# An antibody Fv against the helical surface of FlgN

The binder covered a largely helical surface of the flagellar biosynthesis protein FlgN, formed by the start of the chain and a stretch farther along the sequence. Exposed nonpolar side chains lay there among asparagines, lysines and acidic residues.

Target sequence: MLALNDILNKITEMLQTLSTILQTEQQLLIENSTTNQLNDIINKKNELLIQLKLLDEKRIKLNKQFNIQPPYIENSAIATHWQLITDKTKLLANINRDNGLIIQNRMNITQQTINYLKGLNSPAIYTNNGYQQTDVILSKRAKV

Starting Fv: VH: QITLKESGPTLVKPTQTLTLTCTFSGFSEPFYTPTDSWIRQPPGKALEWLASIYSYDDKVYNPSLKSRLTVTKDTSKNQVVLTMTNMDPVDTATYYCARHDSVGLSYWGQGTLVTVSS VL: DIQMTQSPSSLSTSVGDRVTITCRASQDVLDELAWYQQKPGKAPKLLIYDDDILASGVASRFSGSGSGTDFTFTISSLQPEDVATYFCQQYLTDHLTFGQGTKLEIK

Here is the predicted structure of the unmutated complex.
């Protein structure tokens, strides 16, 4: 089916672009690059993720209209392509999660430094409620 | 850049078999899975799709012409071949090969006019 | 198969005018619809795919709209180089089908 072939090709192309974006994001995080560069790449990632979601929704509509479903075993070439997409998606989700952990760790270190500096200027009244990082951010960002 | 060129006879007699070859040039190994199509256009008339072949070798034919059409691919020569049997004067048309990338029929050959007459 | 009915069959208008061509599919094509320009003696050229997305290098005066079964192709301001025949095409199914074409001329 030509429309399904097109959708899978577009998803594959977008996943390759996402791989490049995630590698760039990771390099910027390792190099401790400027906030502007990091914000720019995060915005590109989010825009691409929205486009991937819209394209996957079109695939689901197509599946419903023609009564087909993943893993598309009726056609071995399509099934193989879907498997490659699935494997690539899992790989990129892991990279995105790893980058999220790096971002969270940078935020923790920054907050600890701010708290230390505030302690030098104000007596420490509060000792056992440490800064809490939101695990919610990481779980929400783990989606591809 | 990718280019497509149709080759084959320009004059065919009624009842004869037409064989057209589409040769792809400037072609790098594409990462997407293209689909190649044969499309004809009688003089002054609409385009008519004849057949398509997927990169994974599935073939699809226009149902009204299916008994007369065969499409094959030779990847070693970068060629797609159309065979159409029992030619008739109504089959006089410009024959195009075209490649569907992930967005549309983005690449077309220049076309070859095939005339069917006695 | 999915039949594509295009109108008008021909159109004559002036440079700078807005041009509208319509295409109707016999069933929902899920926006798997393209528009092509064909100049005399040339192969068709892809202008618009997925109903409303311009192909690379295509001028912004060309646009597509519509959904389901009813689609519209627009040239916002006709230029002399736009004299051509225009075709819609569905690619939802493996059986590719084209509209009959609209011959566009300048008065």
């Amino acid at each position: 089916m030509l429309a399904l072939n097109d959708i899978l090709n577009k998803i594959t192309e977008m996943l390759q672009t996402l791989s490049t974006i995630l590698q760039t994001e990771q390099q910027l995080l390792i190099e401790n690059s400027t906030t502007n560069q990091l914000n720019d790449i995060i915005n590109k990632k989010n825009e691409l993720l929205i486009q991937l979601k819209l394209l996957d929704e079109k695939r689901i509509k197509l599946n419903k209209q023609f009564n087909i479903q993943p893993p598309y075993i009726e056609n071995s070439a399509i099934a193989t392509h879907w498997q490659l997409i699935t494997d690539k998606t899992k790989l990129l989700a892991n990279i995105n999660r790893d980058n999220g952990l790096i971002i969270q760790n940078r935020m923790n270190i920054t907050q600890q430094t701010i708290n230390y500096l505030k302690g030098l200027n104000s007596p420490a009244i509060y000792t056992n409620n440490g800064y809490q990082q939101t695990d919610v951010i990481l779980s929400k960002r783990a989606k591809v | 850049q990718i280019t497509l060129k149709e080759s084959g006879p320009t004059l065919v007699k009624p009842t004869q078999t037409l064989t057209l070859t589409c040769t792809f040039s400037g072609f790098s190994e594409p990462f997407y899975t293209p689909t190649d199509s044969w499309i004809r256009q009688p003089p002054g008339k609409a385009l008519e799709w004849l057949a398509s072949i997927y990169s994974y070798d599935d073939k699809v034919y226009n149902p009204s012409l299916k008994s007369r059409l065969t499409v094959t691919k030779d990847t070693s020569k970068n060629q797609v071949v159309l065979t159409m049997t029992n030619m008739d004067p109504v089959d006089t048309a410009t024959y195009y090969c075209a490649r569907h990338d992930s967005v549309g029929l983005s690449y077309w050959g220049q076309g070859t006019l095939v005339t069917v007459s006695s | 198969d999915i039949q594509m009915t295009q109108s008008p069959s021909s159109l004559s208008t002036s440079v700078g005018d807005r041009v509208t061509i319509t295409c109707r599919a016999s069933q929902d094509v899920l926006d798997e619809l393209a528009w092509y320009q064909q100049k005399p003696g040339k192969a068709p050229k892809l202008l618009i795919y997925d109903d409303d997305i311009l192909a690379s290098g295509v001028a912004s005066r060309f646009s597509g709209s519509g959904s389901g079964t009813d689609f519209t192709f627009t040239i916002s301001s006709l230029q002399p180089e736009d004299v051509a025949t225009y075709f819609c095409q569905q690619y939802l199914t493996d059986h590719l089908t084209f509209g009959q074409g609209t011959k566009l001329e300048i008065k």

All structures were computed, as was every judgment that a substitution helped, harmed or preserved binding; nothing was measured. Numbering runs sequentially along each chain and follows no antibody scheme.

Initially, heavy-chain T35, Y54 and H100 gathered around target L2, whose backbone formed hydrogen bonds with heavy-chain Y54 and light-chain D94. Heavy-chain T33 bonded to target N5 and N9, while the light chain met target L62 and F66 with leucines and target K10 and K58 with carboxylates. Each mutant was built on the best design so far, the incumbent, and compared with it.

## The nonpolar patches at target F66 and L2

The first mutant carried light-chain L92F, and its predicted binding was, in brief, far worse. The leucine had rested against target F66. Phenylalanine can pair well with another aromatic ring, but it is larger and flatter than leucine. The mutant could not be placed reliably on the target, so the cause remained unclear.

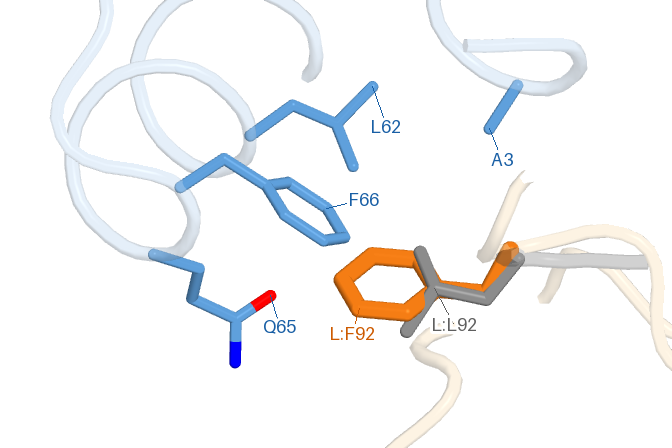
Light-chain L92F is shown near target L62, Q65 and F66, with the old side chain gray, the new one orange and target residues blue. Throughout, dashed lines are the polar contacts of just the one model drawn; some don't hold up in repeat predictions, and the text doesn't count them.

Once heavy-chain T35F, Y54L, D58E and S102G were made, the predicted interaction was severely undermined. T35 and Y54 had flanked target L2, D58 had hydrogen-bonded to target N75, and S102 had only grazed the first helix. No dependable model of the complex emerged. Reshaping the surroundings of target L2 may have hurt, but no single substitution could be blamed.

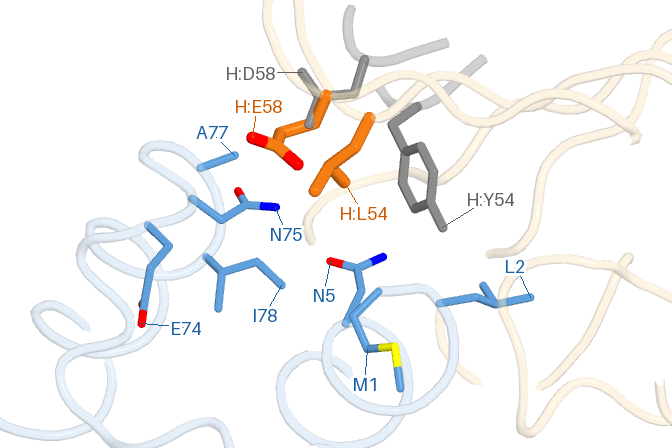
Heavy-chain Y54L and D58E are shown with target L2, N5 and N75.

The interaction made by the light-chain L96I mutant lost predicted strength against the incumbent. The leucine had made only glancing contact with target L2, and the mutant's position on the target was uncertain. Isoleucine branches closer to the backbone and might have disturbed the loop, although the contacts offered no explanation.

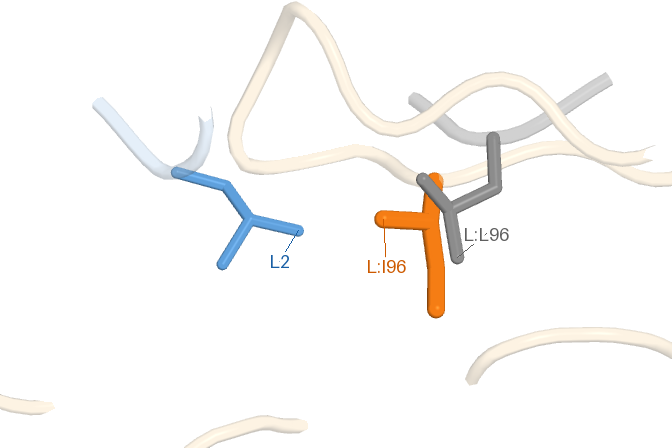
Light-chain L96I is shown beside target L2.

## The polar face of the first helix

Heavy-chain T33I and Y54F came with light-chain L30E and D50S, and the prediction could be put in two words: much worse. The set removed the hydroxyls that had bonded to target N5, N9 and the L2 backbone, put a charge where leucine had met target L62, and deleted the carboxylate paired with target K10. Any of these could have mattered, and no reliable bound structure was obtained.

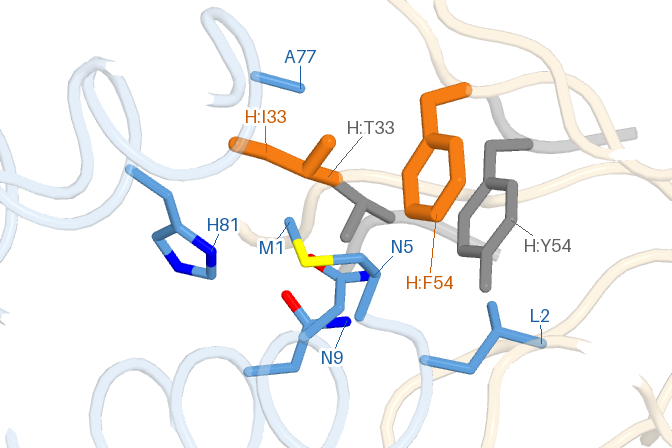
Heavy-chain T33I and Y54F are shown with target L2, N5 and N9.

With heavy-chain V103T in place, the modelled interaction was strengthened, and this mutant became the incumbent. Valine had only brushed target K10, and threonine made no lasting target contact. Its neighbor, heavy-chain S102, however, now lay against target D6 and hydrogen-bonded to D6 and N9. Exchanging a methyl for a hydroxyl probably acted indirectly, by settling the CDR-H3 loop against the helix.

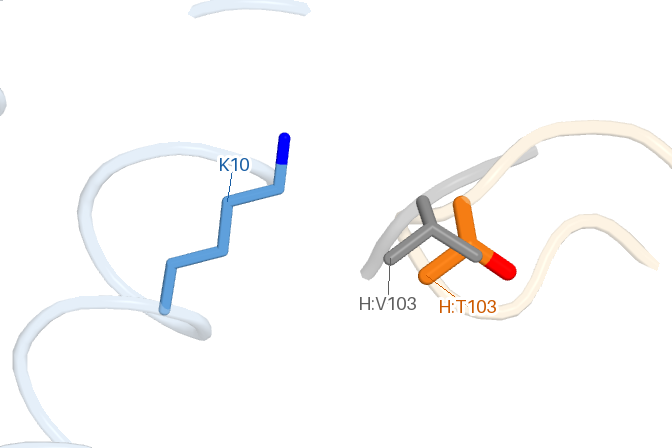
Heavy-chain V103T is shown near target K10.

The heavy-chain T33P mutant lost a great deal of predicted binding strength against this new incumbent. Threonine had bonded to target N5 through its backbone and to N5 and N9 through its side chain. Proline has neither a hydroxyl nor an amide hydrogen, and it restricts the backbone. This version of the binder may have depended on those bonds or that freedom, but no trustworthy complex was available to show it.

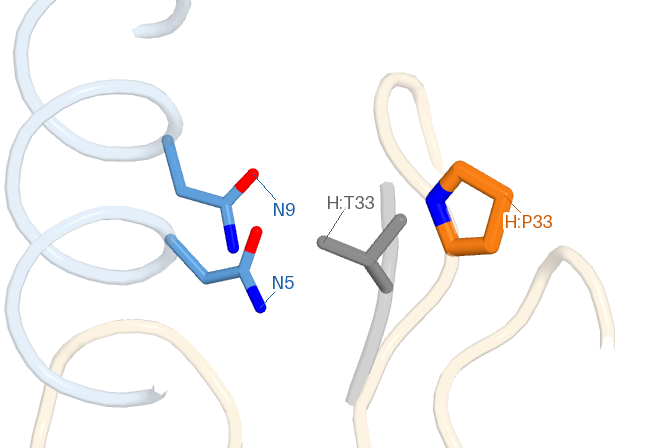
Heavy-chain T33P is shown with target N5 and N9.

Summed up briefly, the computed verdict on heavy-chain Y32L was far worse. Tyrosine had lain across target N9 and E13, which the shorter leucine scarcely reached. Heavy-chain F31 gained contact with target T12, but hydrogen bonds disappeared between heavy-chain T33 and target N5, and between heavy-chain S102 and target D6 and N9. In this setting, the ring apparently helped hold its neighbors in register.

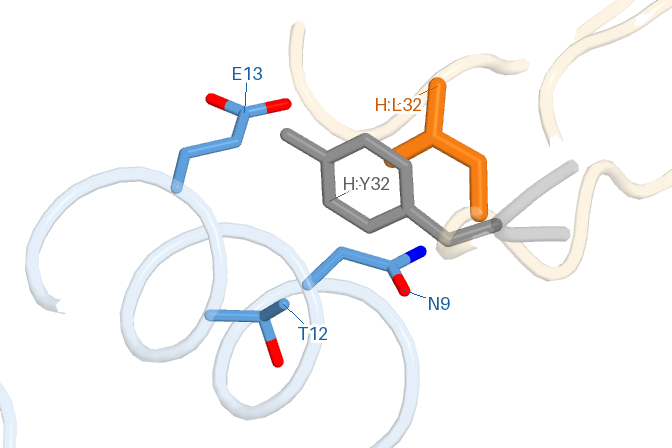
Heavy-chain Y32L is shown with target N9, T12 and E13.

## The surface from target K58 to F66 and its neighbors

Once light-chain L92F was made on the incumbent carrying heavy-chain T103, predicted binding was again badly weakened. Here the leucine had both touched target F66 and shared a main-chain hydrogen bond with target A3. A bulkier ring might have upset that close approach, though the mutant gave no credible bound arrangement to inspect.

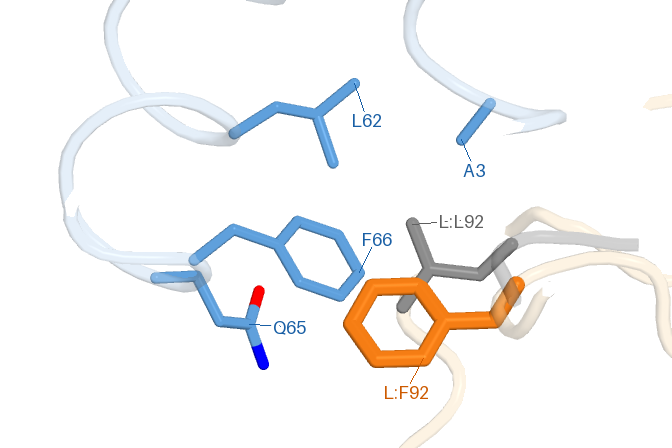
Light-chain L92F is shown with target A3, L62, Q65 and F66.

The mutant combining heavy-chain Y32L and Y54F with light-chain L30I and E32F gained predicted strength over the incumbent and replaced it. Light-chain E32 had formed salt bridges with target K10 and K58, but had also sat near the like charge of target D6. Phenylalanine removed that repulsion and lay against target A3, I7 and K58, while light-chain D31 took up a salt bridge to K58. Light-chain I30 kept the contact with target L62 and added K61, giving up a backbone bond to K58.

Heavy-chain F54 lost the hydrogen bond to target L2 and rested on M1 and L2, and heavy-chain L32 now reached target N9 and E13. Heavy-chain S102 lost its bond to target D6, and light-chain T93 left target F66. A better nonpolar fit with less repulsion could explain the gain, but no substitution could be credited individually. Since heavy-chain Y32L had been harmful alone, its companions seemingly offset or altered its effect.

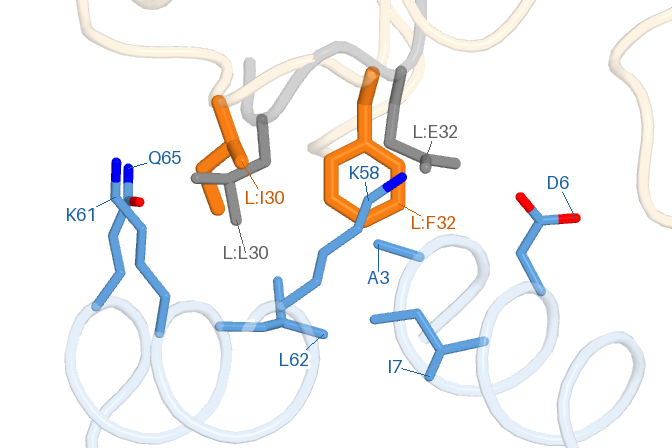
Light-chain E32F and L30I are shown with target A3, D6, I7, K58, K61 and L62.

For heavy-chain Y56R and D58Y with light-chain F32Y and Y91H, the prediction was, in a word, worse. Heavy-chain R56 abandoned the tyrosine's contacts with target A77 and I78, and Y58 exchanged a hydrogen bond to target N75 for packing against M1 and N75. Light-chain Y32 met target L62 in place of I7, while H91 closed in on target L2 and bonded to D6. Heavy-chain T33 lost its side-chain bonds to target N5 and N9. The new contacts apparently did not repay these scattered losses.

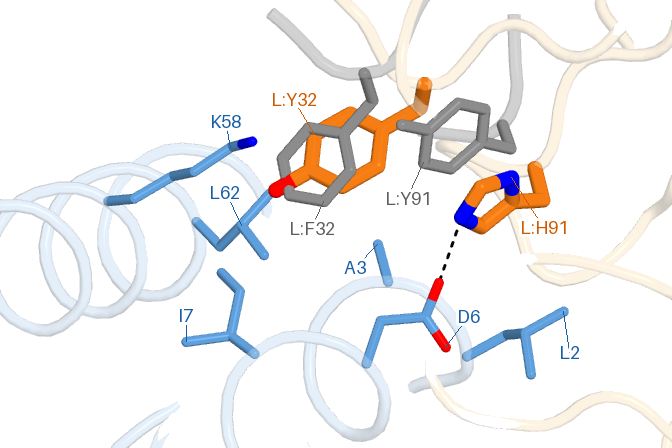
Light-chain F32Y and Y91H are shown with target L2, D6, I7, K58 and L62.

## The amino terminus and its flanking patches

After heavy-chain F54W was introduced, the computed interaction was weakened. Phenylalanine had covered target M1 and L2, whereas tryptophan held only M1. Light-chain L96 and D94 gained contacts at the target's amino terminus, but heavy-chain Y56 left target A77 and I78, and heavy-chain T33 lost a bond to target N9. The larger indole probably displaced the surrounding loops.

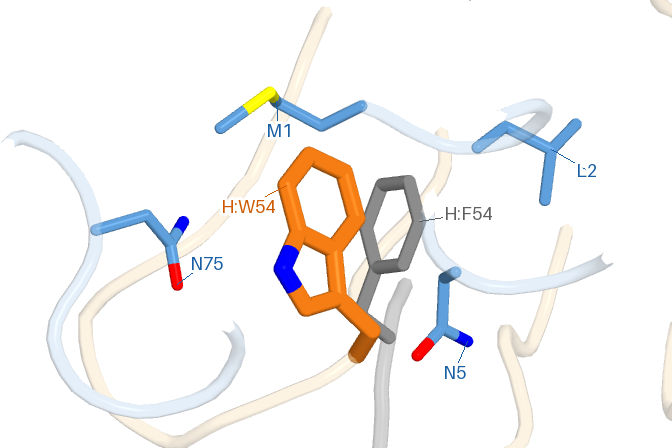
Heavy-chain F54W is shown with target M1, L2, N5 and N75.

The light-chain L92F mutant, now built on the incumbent with light-chain I30 and F32, roughly kept that design's predicted strength and was not adopted. The ring retained target F66 and extended to L62 and Q65. Light-chain D28 gained a salt bridge to target K61 and heavy-chain Y56 bonded to the target M1 backbone, while heavy-chain S102 lost its packing against target K10. The remodelled interface seemed to accommodate the ring without profiting from it.

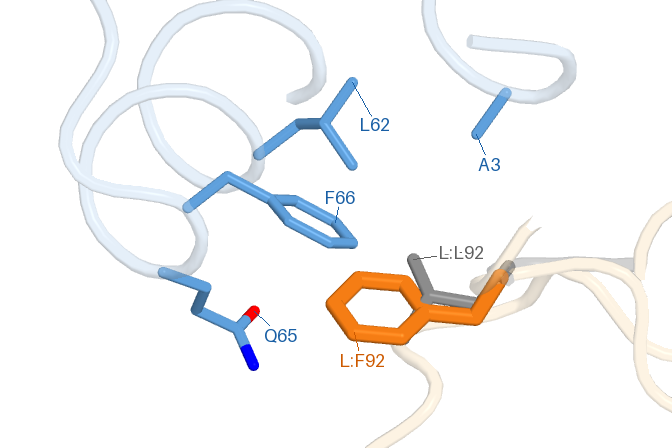
Light-chain L92F is shown beside target L62, Q65 and F66.

One word described the expected binding of heavy-chain E29P, T33I and Y56S with light-chain Y91S: worse. Heavy-chain I33 touched target H81 and kept a backbone bond to N9, but lost the threonine's other hydrogen bonds. Heavy-chain S56 no longer covered target A77 and I78. Heavy-chain position 29 stayed out of steady contact, and light-chain position 91 remained marginal. The losses at heavy-chain positions 33 and 56 were plausible causes, though neither was isolated.

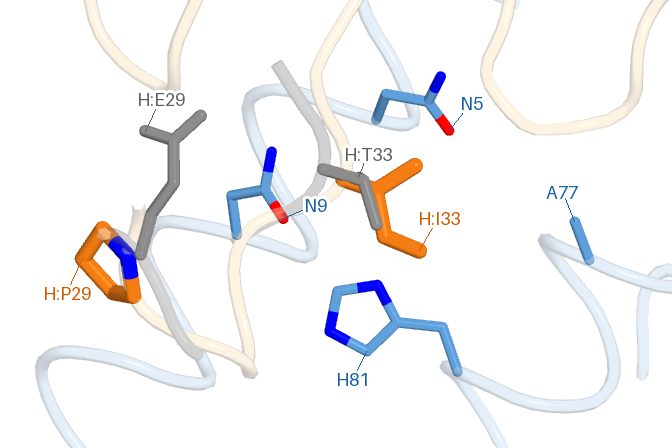
Heavy-chain T33I and E29P are shown with target N5, N9, A77 and H81.

Once heavy-chain F54Y and T103N and light-chain D31S and D94N were made, the predicted interaction was undermined. Heavy-chain Y54 regained its hydrogen bond to the target L2 backbone, and N103 merely skimmed target K10. Light-chain S31 forfeited the salt bridge to target K58, while N94 kept its bond to target L2 but lost contact with M1. The restored hydroxyl was seemingly too little to offset the other changes.

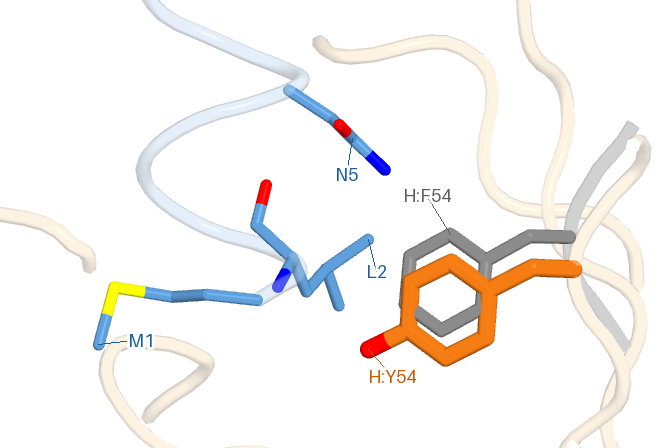
Heavy-chain F54Y is shown with target M1, L2 and N5.

The heavy-chain T33P mutant, made this time beside heavy-chain L32, had about the incumbent's predicted strength and was not carried forward. Proline gave up the hydrogen bonds to target N5 and N9 and only grazed N9. Light-chain T93 regained target F66, while heavy-chain Y56 lost target I78. These contacts did not explain why a previously damaging substitution was now tolerated.

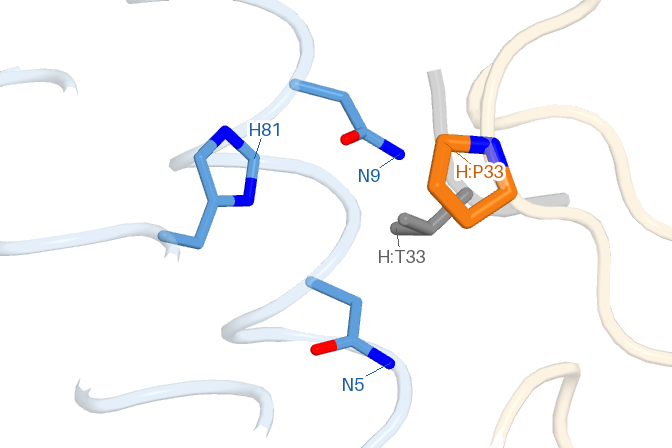
Heavy-chain T33P is shown with target N5, N9 and H81.

## The interface as a whole

The best design carried heavy-chain Y32L, Y54F and V103T with light-chain L30I and E32F. It was predicted to bind far better than the starting Fv, with moderate confidence in its modelled interface.

Final Fv: VH: QITLKESGPTLVKPTQTLTLTCTFSGFSEPFLTPTDSWIRQPPGKALEWLASIFSYDDKVYNPSLKSRLTVTKDTSKNQVVLTMTNMDPVDTATYYCARHDSTGLSYWGQGTLVTVSS VL: DIQMTQSPSSLSTSVGDRVTITCRASQDVIDFLAWYQQKPGKAPKLLIYDDDILASGVASRFSGSGSGTDFTFTISSLQPEDVATYFCQQYLTDHLTFGQGTKLEIK

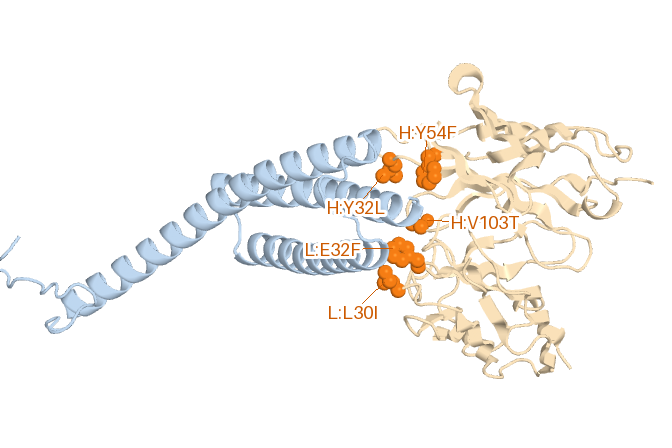
The final complex is shown with the target pale blue, the binder pale orange and the side chains that differ from the start as orange spheres.

The predictions favored fitted nonpolar side chains on the target's nonpolar patches: heavy-chain F54 on M1 and L2, heavy-chain Y56 on A77 and I78, light-chain F32 on A3 and I7, and light-chain I30 and L92 on L62 and F66. Along the first helix they favored small hydrogen-bonding residues at heavy-chain positions 33 and 102, supported by threonine at 103. Acids at light-chain positions 31 and 50 complemented the target's lysines. Several of these preferences rested on grouped substitutions, and only heavy-chain V103T improved the prediction on its own.

The predictions argued against tryptophan at heavy-chain 54, isoleucine at light-chain 96, and combinations that removed the heavy-chain Y56 ring or those light-chain acids. Proline at heavy-chain 33 and phenylalanine at light-chain 92 were neutral at best, and leucine at heavy-chain 32 was acceptable only in company, so each had to be judged within the interface that surrounded it.